Mutating a nanobody against a CarD family regulator

The site on this target, a CarD family transcriptional regulator from Georgenia, posed a mixed chemical problem. Nonpolar side chains on its strands and helices lay among small hydroxyl groups and exposed backbone. A binder had to cover the greasy parts while offering hydrogen bonds to the polar groups it cut off from water.

Target sequence: MKFVPGQVVIHPHHGPATVAQVTTRTIRDRRVRFLTLNVHDPELSVFVPTERAEEIGVRPVVDIDGARDLFKLLLAPGEEKEKVWSRRIKNSTERLRSGDIRTIAGLIRDLTRWNADKRLSFGEMKLLRDACDPFVSELAIALSTTEDEVAAMVDAAALEGTWPSIPESVLAAAS

Starting nanobody sequence: EVQLVESGGGLVQAGGSLRLSCVASGINFRRNYFAWYRQPPGNERDWVATIVITKTTYADSVKGRFTVSRDNAKNTLYLQMNSLEPEDTATYYCWDNRNKIWGQGTLVTVSS

Computed backbone of the complex, before any changes:
């Protein structure tokens, strides 16, 4: 993937960001190109070696088919809940740390359903929030809608088994 | 047919202000996201600002001086340029990032 200033990309842990610049620096006799990514929320700059950007998971915003696949994961049957709290939070943390959007969709589904059954611990609530914020922000861009509407779609899919209603205008713009 | 048309360019003295417009047609303007770029004479096209739904981001060289905004009722994107410097001289283009469409550009010349 080639990166250009002004382009919107997804950082696997920070979510949507704009490429601010591509610079070259010499480090230990090697020329290394760096991306400066301006993360949308929270507002901060992240510096990523261009050569490693795709390896670490910097990518385009999912397209409409990708968004549909993520909602399929949110609708799908959940993972069995680990009964031991310390193992459950470790496993959930590892799923979030993966940076893989499909793994993260499954985590959001599971934590959302567990929370509806019995209130999550403070640590688990933090994991759910940390997973949801960038996920919802990306889907809001992909579906050209508000984060509030996407958050409602995610909850409906996870808790009610409701397939999200995607406006025809969004579908037409995406094709 | 998707089309972007920039306007509002011209000659202005250093320290002055201009407001550029980009009128979009043939697209769902409310749900698209856009950017401004500029091409100084004899140079490559440089990024200026991006607007994504509610979030704006700016190149460091224009931050604090330029403001991007949108009027969904008029299908129009704006770039307010204040405290202009001769280095801001360029042809300014709007860009529809979803449809990959450029406008024709509008020339801004800032004299010292």

All structures and outcomes described here were computed from models of the interface, and none was measured. Residues are numbered sequentially along each chain, without an antibody numbering scheme.

In the starting model, binder Y33 in CDR1 and V52 in CDR2 rested on target I141, with binder I53 against target A140. Binder W47 covered target P5, G6, T18 and A20, while binder Y37, T50, K55 and T57 hydrogen-bonded to target P5, G6, H40 and T18, respectively. Binder N28 bonded to target S169, and binder R31 and R98 to target S144. This design was the first running best, and mutations were carried forward only when a step improved the prediction.

1. Predicted affinity following K100Q turned out lower. Binder K100, in CDR3, had no lasting contact with the target, and the glutamine variant could not be placed with confidence. The mutation removed a positive charge, but the contacts did not explain the loss.

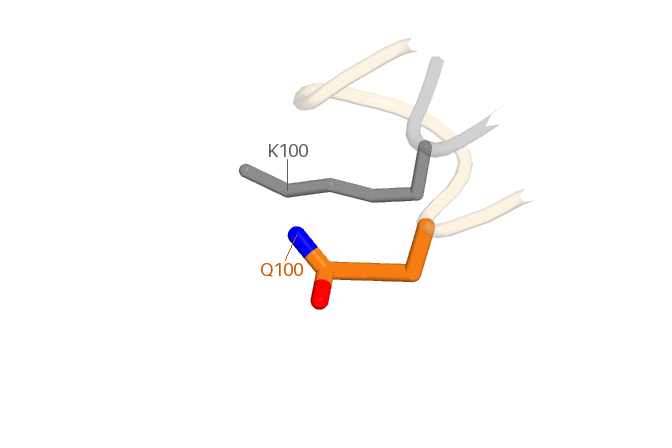
Close-up of K100Q, with the old side chain gray and the new one orange; target residues, blue in these close-ups, are too distant to appear here. Only one of the repeated predictions is pictured each time, with dashes for its possible hydrogen bonds; the text goes by what most predictions agree on, which may be fewer bonds.

2. The sequence containing Y33F and K55H was predicted to bind more loosely. The ring on target I141 lost its hydroxyl, and the lysine that lay against target H40 and bonded to its backbone became a shorter histidine. No reliable pose emerged, and the two effects could not be separated.

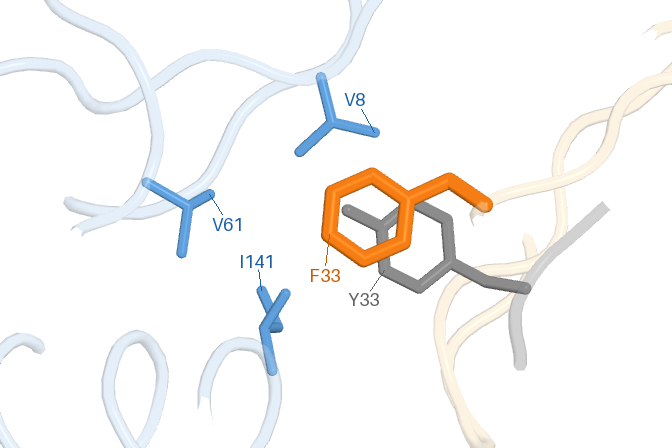
Y33F is shown with target V8, V61 and I141.

3. When N28R was introduced into the running best, modelled binding was weakened. The small CDR1 amide had hydrogen-bonded to target S169, and with arginine the binding arrangement became uncertain. A long, charged side chain may have been poorly suited to such a short-range bond.

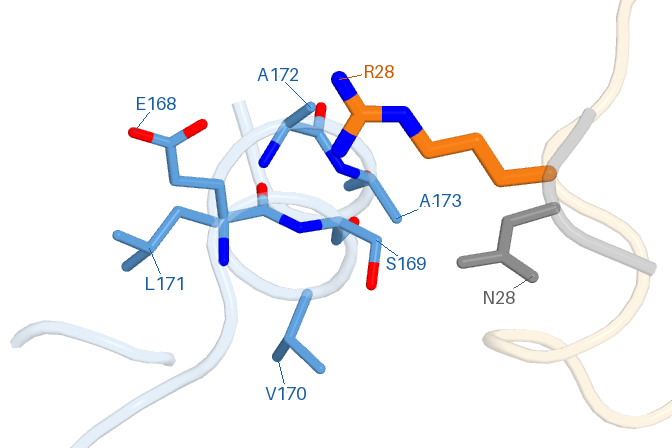
N28R is laid onto the earlier design's pose, beside target residues E168 to A173.

4. For Y33H, the predicted outcome was a loss of affinity. Tyrosine had leaned on target I141, whereas the histidine variant had no dependable placement. The smaller, more polar ring was probably a poorer partner for the hydrocarbon side chain of isoleucine.

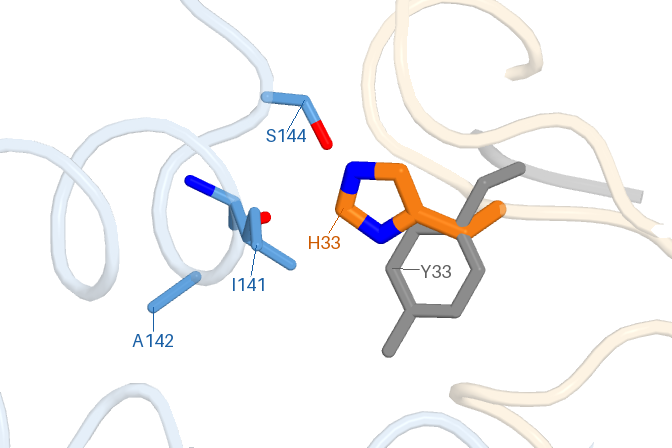
Y33H is shown with target I141, A142 and S144.

5. Computed affinity following I53L turned out higher. In CDR2, isoleucine had touched only target A140, while leucine reached A140, I141 and S144. The two side chains are equal in size, but leucine branches farther from the backbone, which plausibly let it spread over the end of this helix. I53L joined the running best.

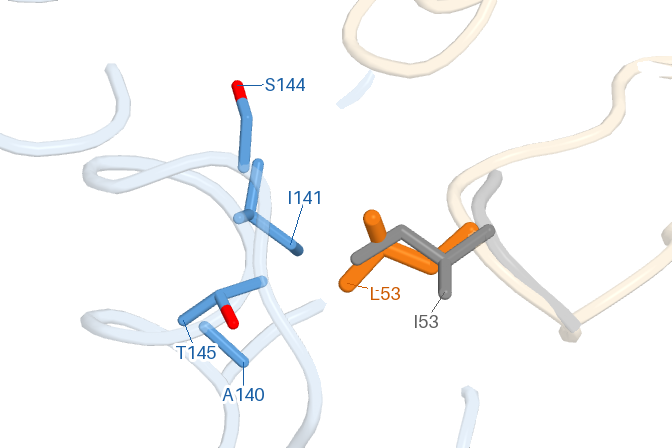
I53L is shown with target A140, I141, S144 and T145.

6. The sequence containing T54D was predicted to bind about as tightly as before. Neither residue at this CDR2 position engaged the target steadily. Elsewhere, binder V52 gained contact with target V8, and binder R31 stopped resting on target S144, changes that may have offset each other. The mutation was not kept at this step.

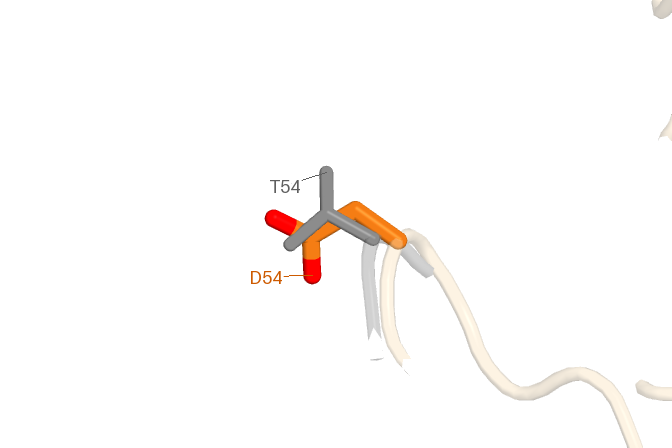
T54D is shown with no target residue near enough to draw.

7. When K100D was introduced, predicted binding was weakened. Aspartate, like lysine, made no stable contact, and the new touch of binder V52 on target V8 did not account for a loss. Both mutations at binder position 100 removed a positive charge, so an indirect electrostatic effect was one possibility.

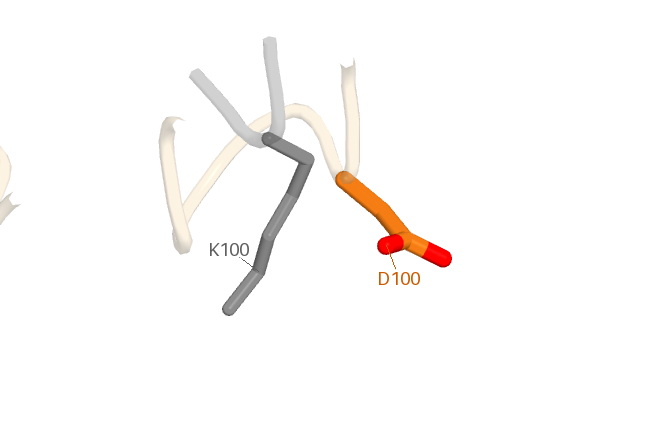
K100D is shown with no target residue within drawing range.

8. For K55R, the computed outcome was a loss of affinity. In the running best, lysine simply lay against target H40. Arginine kept that contact, bonded to the H40 backbone and also touched target D41, so the contacts did not explain the result. In general, an added interaction need not repay the cost of ordering and dehydrating a bulky charged group.

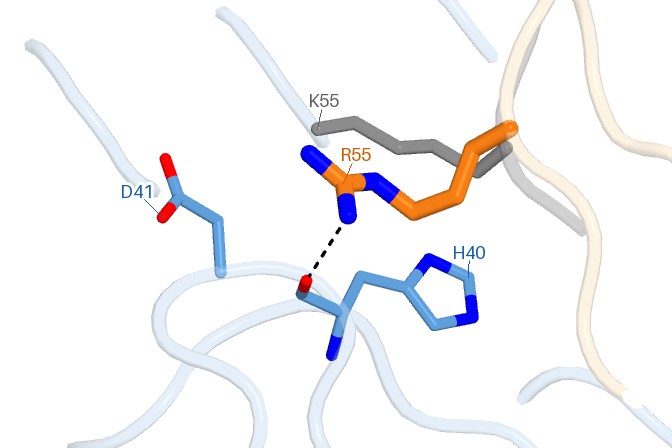
K55R is shown with target H40 and D41.

9. Predicted affinity following N32Q was essentially unchanged. The mutation lengthened a CDR1 amide by one methylene group, and neither version held a contact with the target. The running best still carried I53L alone.

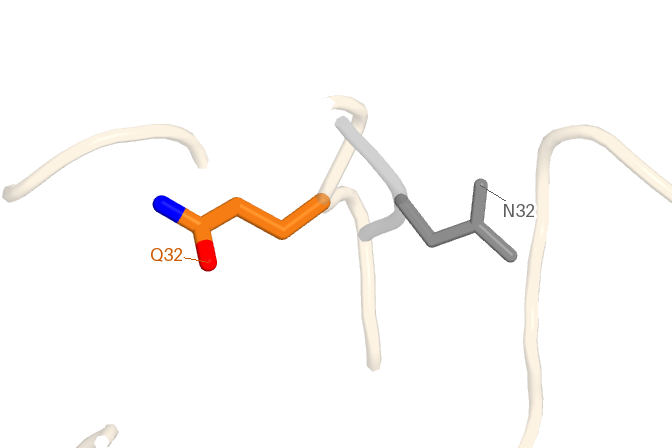
N32Q is shown with no target residue close enough to include.

10. The sequence containing T57S bound with much the same modelled tightness and was not retained. Serine preserved both the hydrogen bond and the packing that this CDR2 threonine had made with target T18. This suggested that the methyl group of threonine contributed little.

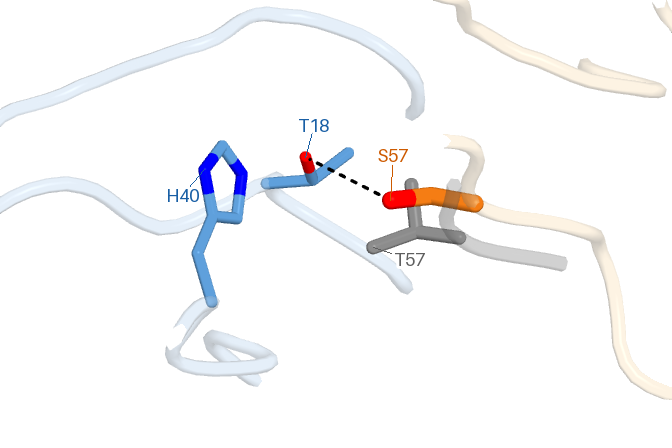
T57S is shown with target T18 and H40.

11. When V52F was introduced into the running best, predicted binding was greatly weakened. Valine had fitted against target I141, but the phenylalanine variant yielded no trustworthy pose. Both residues are hydrophobic, so size was the likely problem: the ring may have crowded a space suited to a compact side chain.

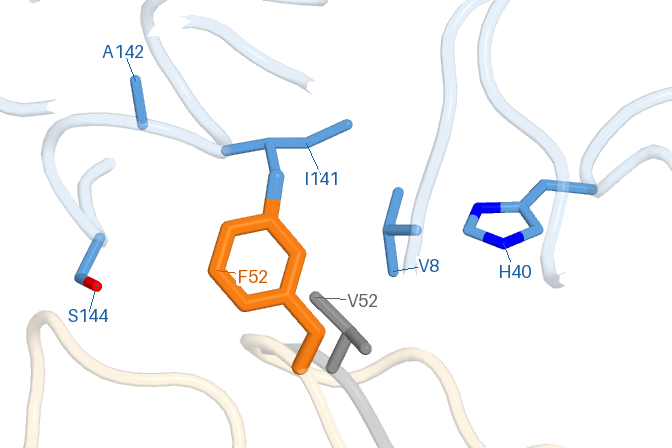
V52F is shown with target V8, H40, I141, A142 and S144.

12. For Y33V with T57Q, the predicted outcome was a large loss of affinity. One mutation removed the ring that lay on target I141, and the other put a longer amide in place of the hydroxyl side chain bonded to target T18. The complex could not be modelled confidently, and either change or both could have been responsible.

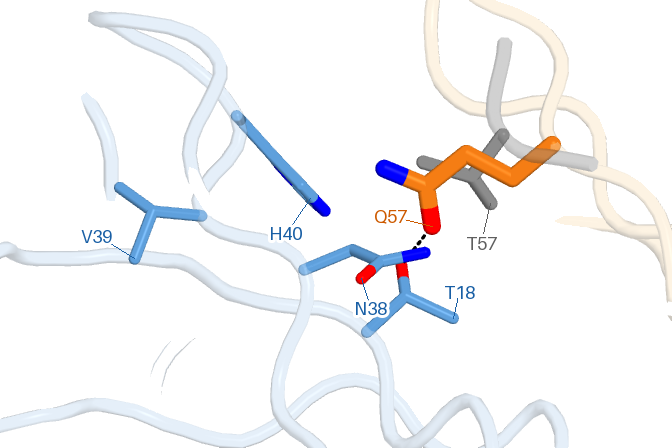
T57Q is shown with target T18, N38, V39 and H40.

13. Computed affinity following L53F and R98I turned out far lower. Binder L53 had covered target A140, I141 and S144, and binder R98 in CDR3 had hydrogen-bonded to that same serine. The variant's placement was uncertain. Extra bulk in CDR2 and the loss of a charged donor in CDR3 were both plausible causes.

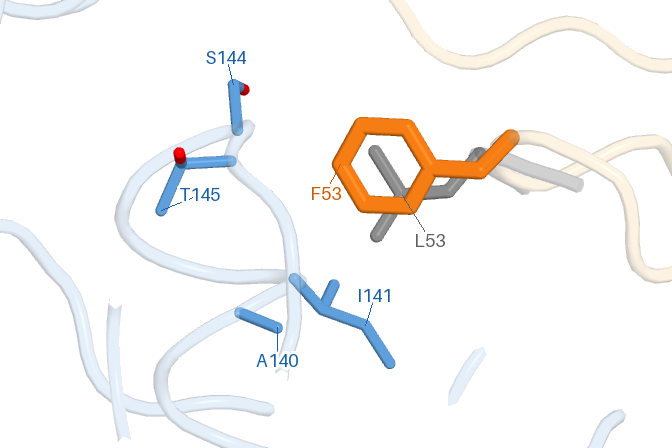
L53F is shown with target A140, I141, S144 and T145.

14. The sequence containing L53V was expected to bind more loosely. Valine still touched target S144 but no longer met A140 or I141, the nonpolar partners of leucine. Valine and the original isoleucine both branch next to the backbone, and both fared worse than leucine, suggesting that shape and reach mattered here.

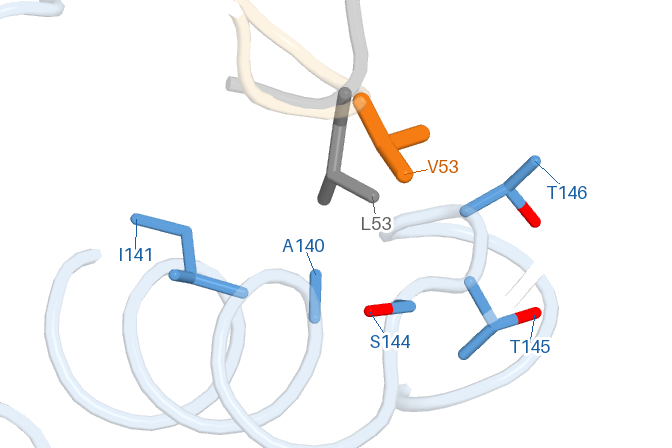
L53V is shown with target A140, I141 and S144 to T146.

15. When T54D and N97Q were introduced together, predicted binding was greatly improved. Binder D54 still had no steady partner. In CDR3, where N97 had also lacked one, Q97 lay against target Q7 and V8 and hydrogen-bonded to the V8 backbone. The pose shifted, bringing binder T50 against target T18 and binder V52 against target V8. Because T54D alone had been neutral, the longer reach of glutamine was the likelier cause, although cooperation between the two remained possible. Both joined I53L in the running best.

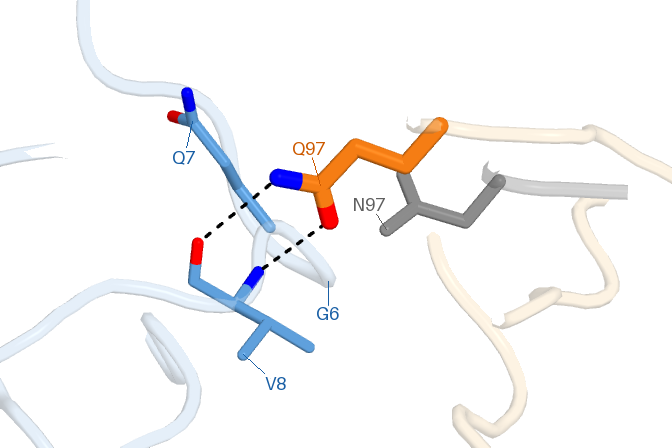
N97Q is shown with target G6, Q7 and V8.

16. For Y33N with K55Q, the modelled outcome was a steep loss of affinity. Binder Y33 had by now spanned target V8 and I141, while binder K55 rested on target H40. With amides in both places, no convincing pose was found. Losing the ring probably hurt, given the result of Y33H, but this pair did not isolate it.

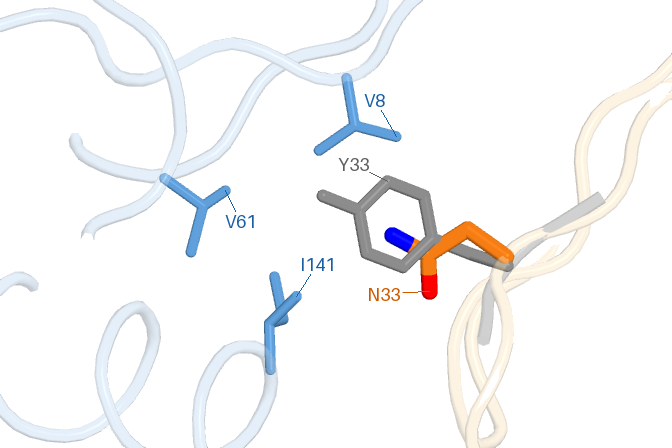
Y33N is shown with target V8, V61 and I141.

17. Predicted affinity following N32Q turned out higher this time. Neither asparagine nor glutamine touched the target consistently, so direct contacts offered no explanation. The same mutation had been neutral before T54D and N97Q arrived, which suggested that its value depended on the surrounding sequence or the shifted pose. It was carried forward.

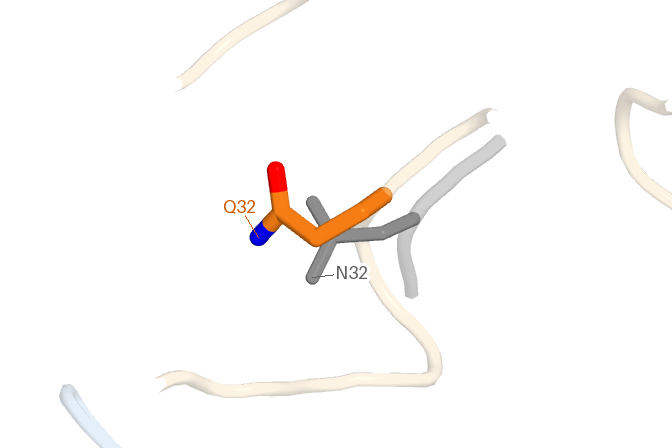
N32Q is shown with no target residue near enough to appear.

18. The sequence containing Y33L was predicted to bind far more loosely. Tyrosine had bridged target V8, V61 and I141, whereas leucine reached only V8. The pose moved, so that binder R31 met target S144 and T145, and binder R98 bonded to the backbone of target I141. Meanwhile, binder N28 lost its bond to the backbone of target S169, and binder R31 lost both its bond and its packing with target V170. Hydrophobicity alone apparently could not replace the broad tyrosine ring.

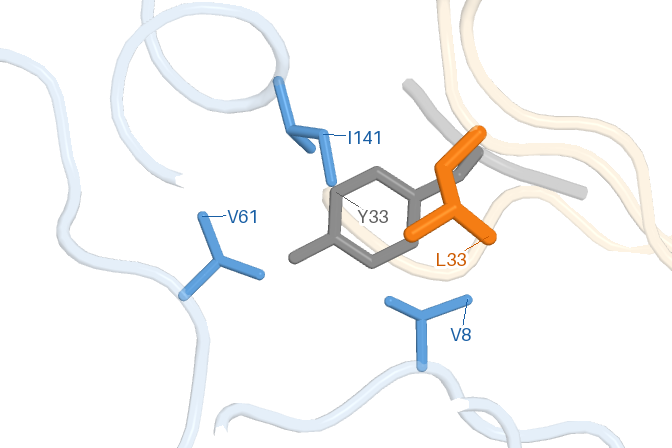
Y33L is shown with target V8, V61 and I141.

The best design overall carried N32Q, I53L, T54D and N97Q. It was predicted to bind far better than the starting nanobody, and its interface was modelled with confidence.

Final nanobody sequence: EVQLVESGGGLVQAGGSLRLSCVASGINFRRQYFAWYRQPPGNERDWVATIVLDKTTYADSVKGRFTVSRDNAKNTLYLQMNSLEPEDTATYYCWDQRNKIWGQGTLVTVSS

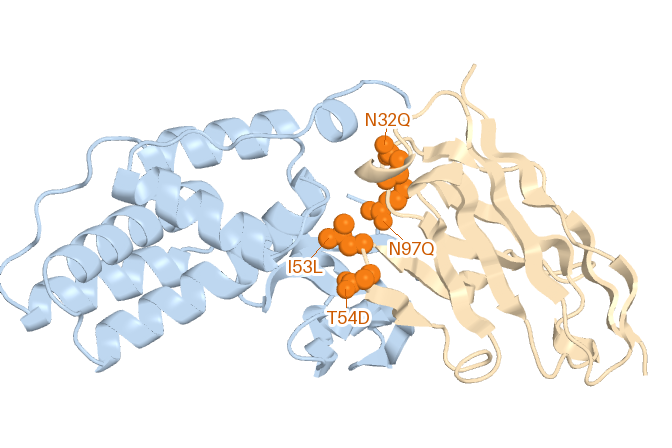
The whole final complex is shown with the target pale blue, the binder pale orange and the side chains that differ from the start as orange spheres.

The predictions favored a closely fitted nonpolar core around target V8, V61, A140 and I141. On the binder, this meant tyrosine at position 33, a compact valine at 52 and leucine at 53. Beside that core, they favored polar side chains of suitable length: glutamine at 97 to reach the backbone of target V8, threonine or serine at 57 for target T18, and asparagine at 28 for the backbone of target S169, V170 and A172. Lysine was preferred at 55, where it finally contacted target H40 and formed a salt bridge with target E43.

Binder Y37, W47 and T50 held the region around target P5 and G6, and binder I27 and F29 bonded through their backbones to target S175, although none of these positions was varied. Binder K100 and, in the later background, Q32 were favored without any steady contact. The changes to avoid, according to the predictions, were shrinking or removing the ring at binder position 33, placing a bulky aromatic at 52, shortening 53, putting arginine at 28 or 55, and removing the positive charge at 100.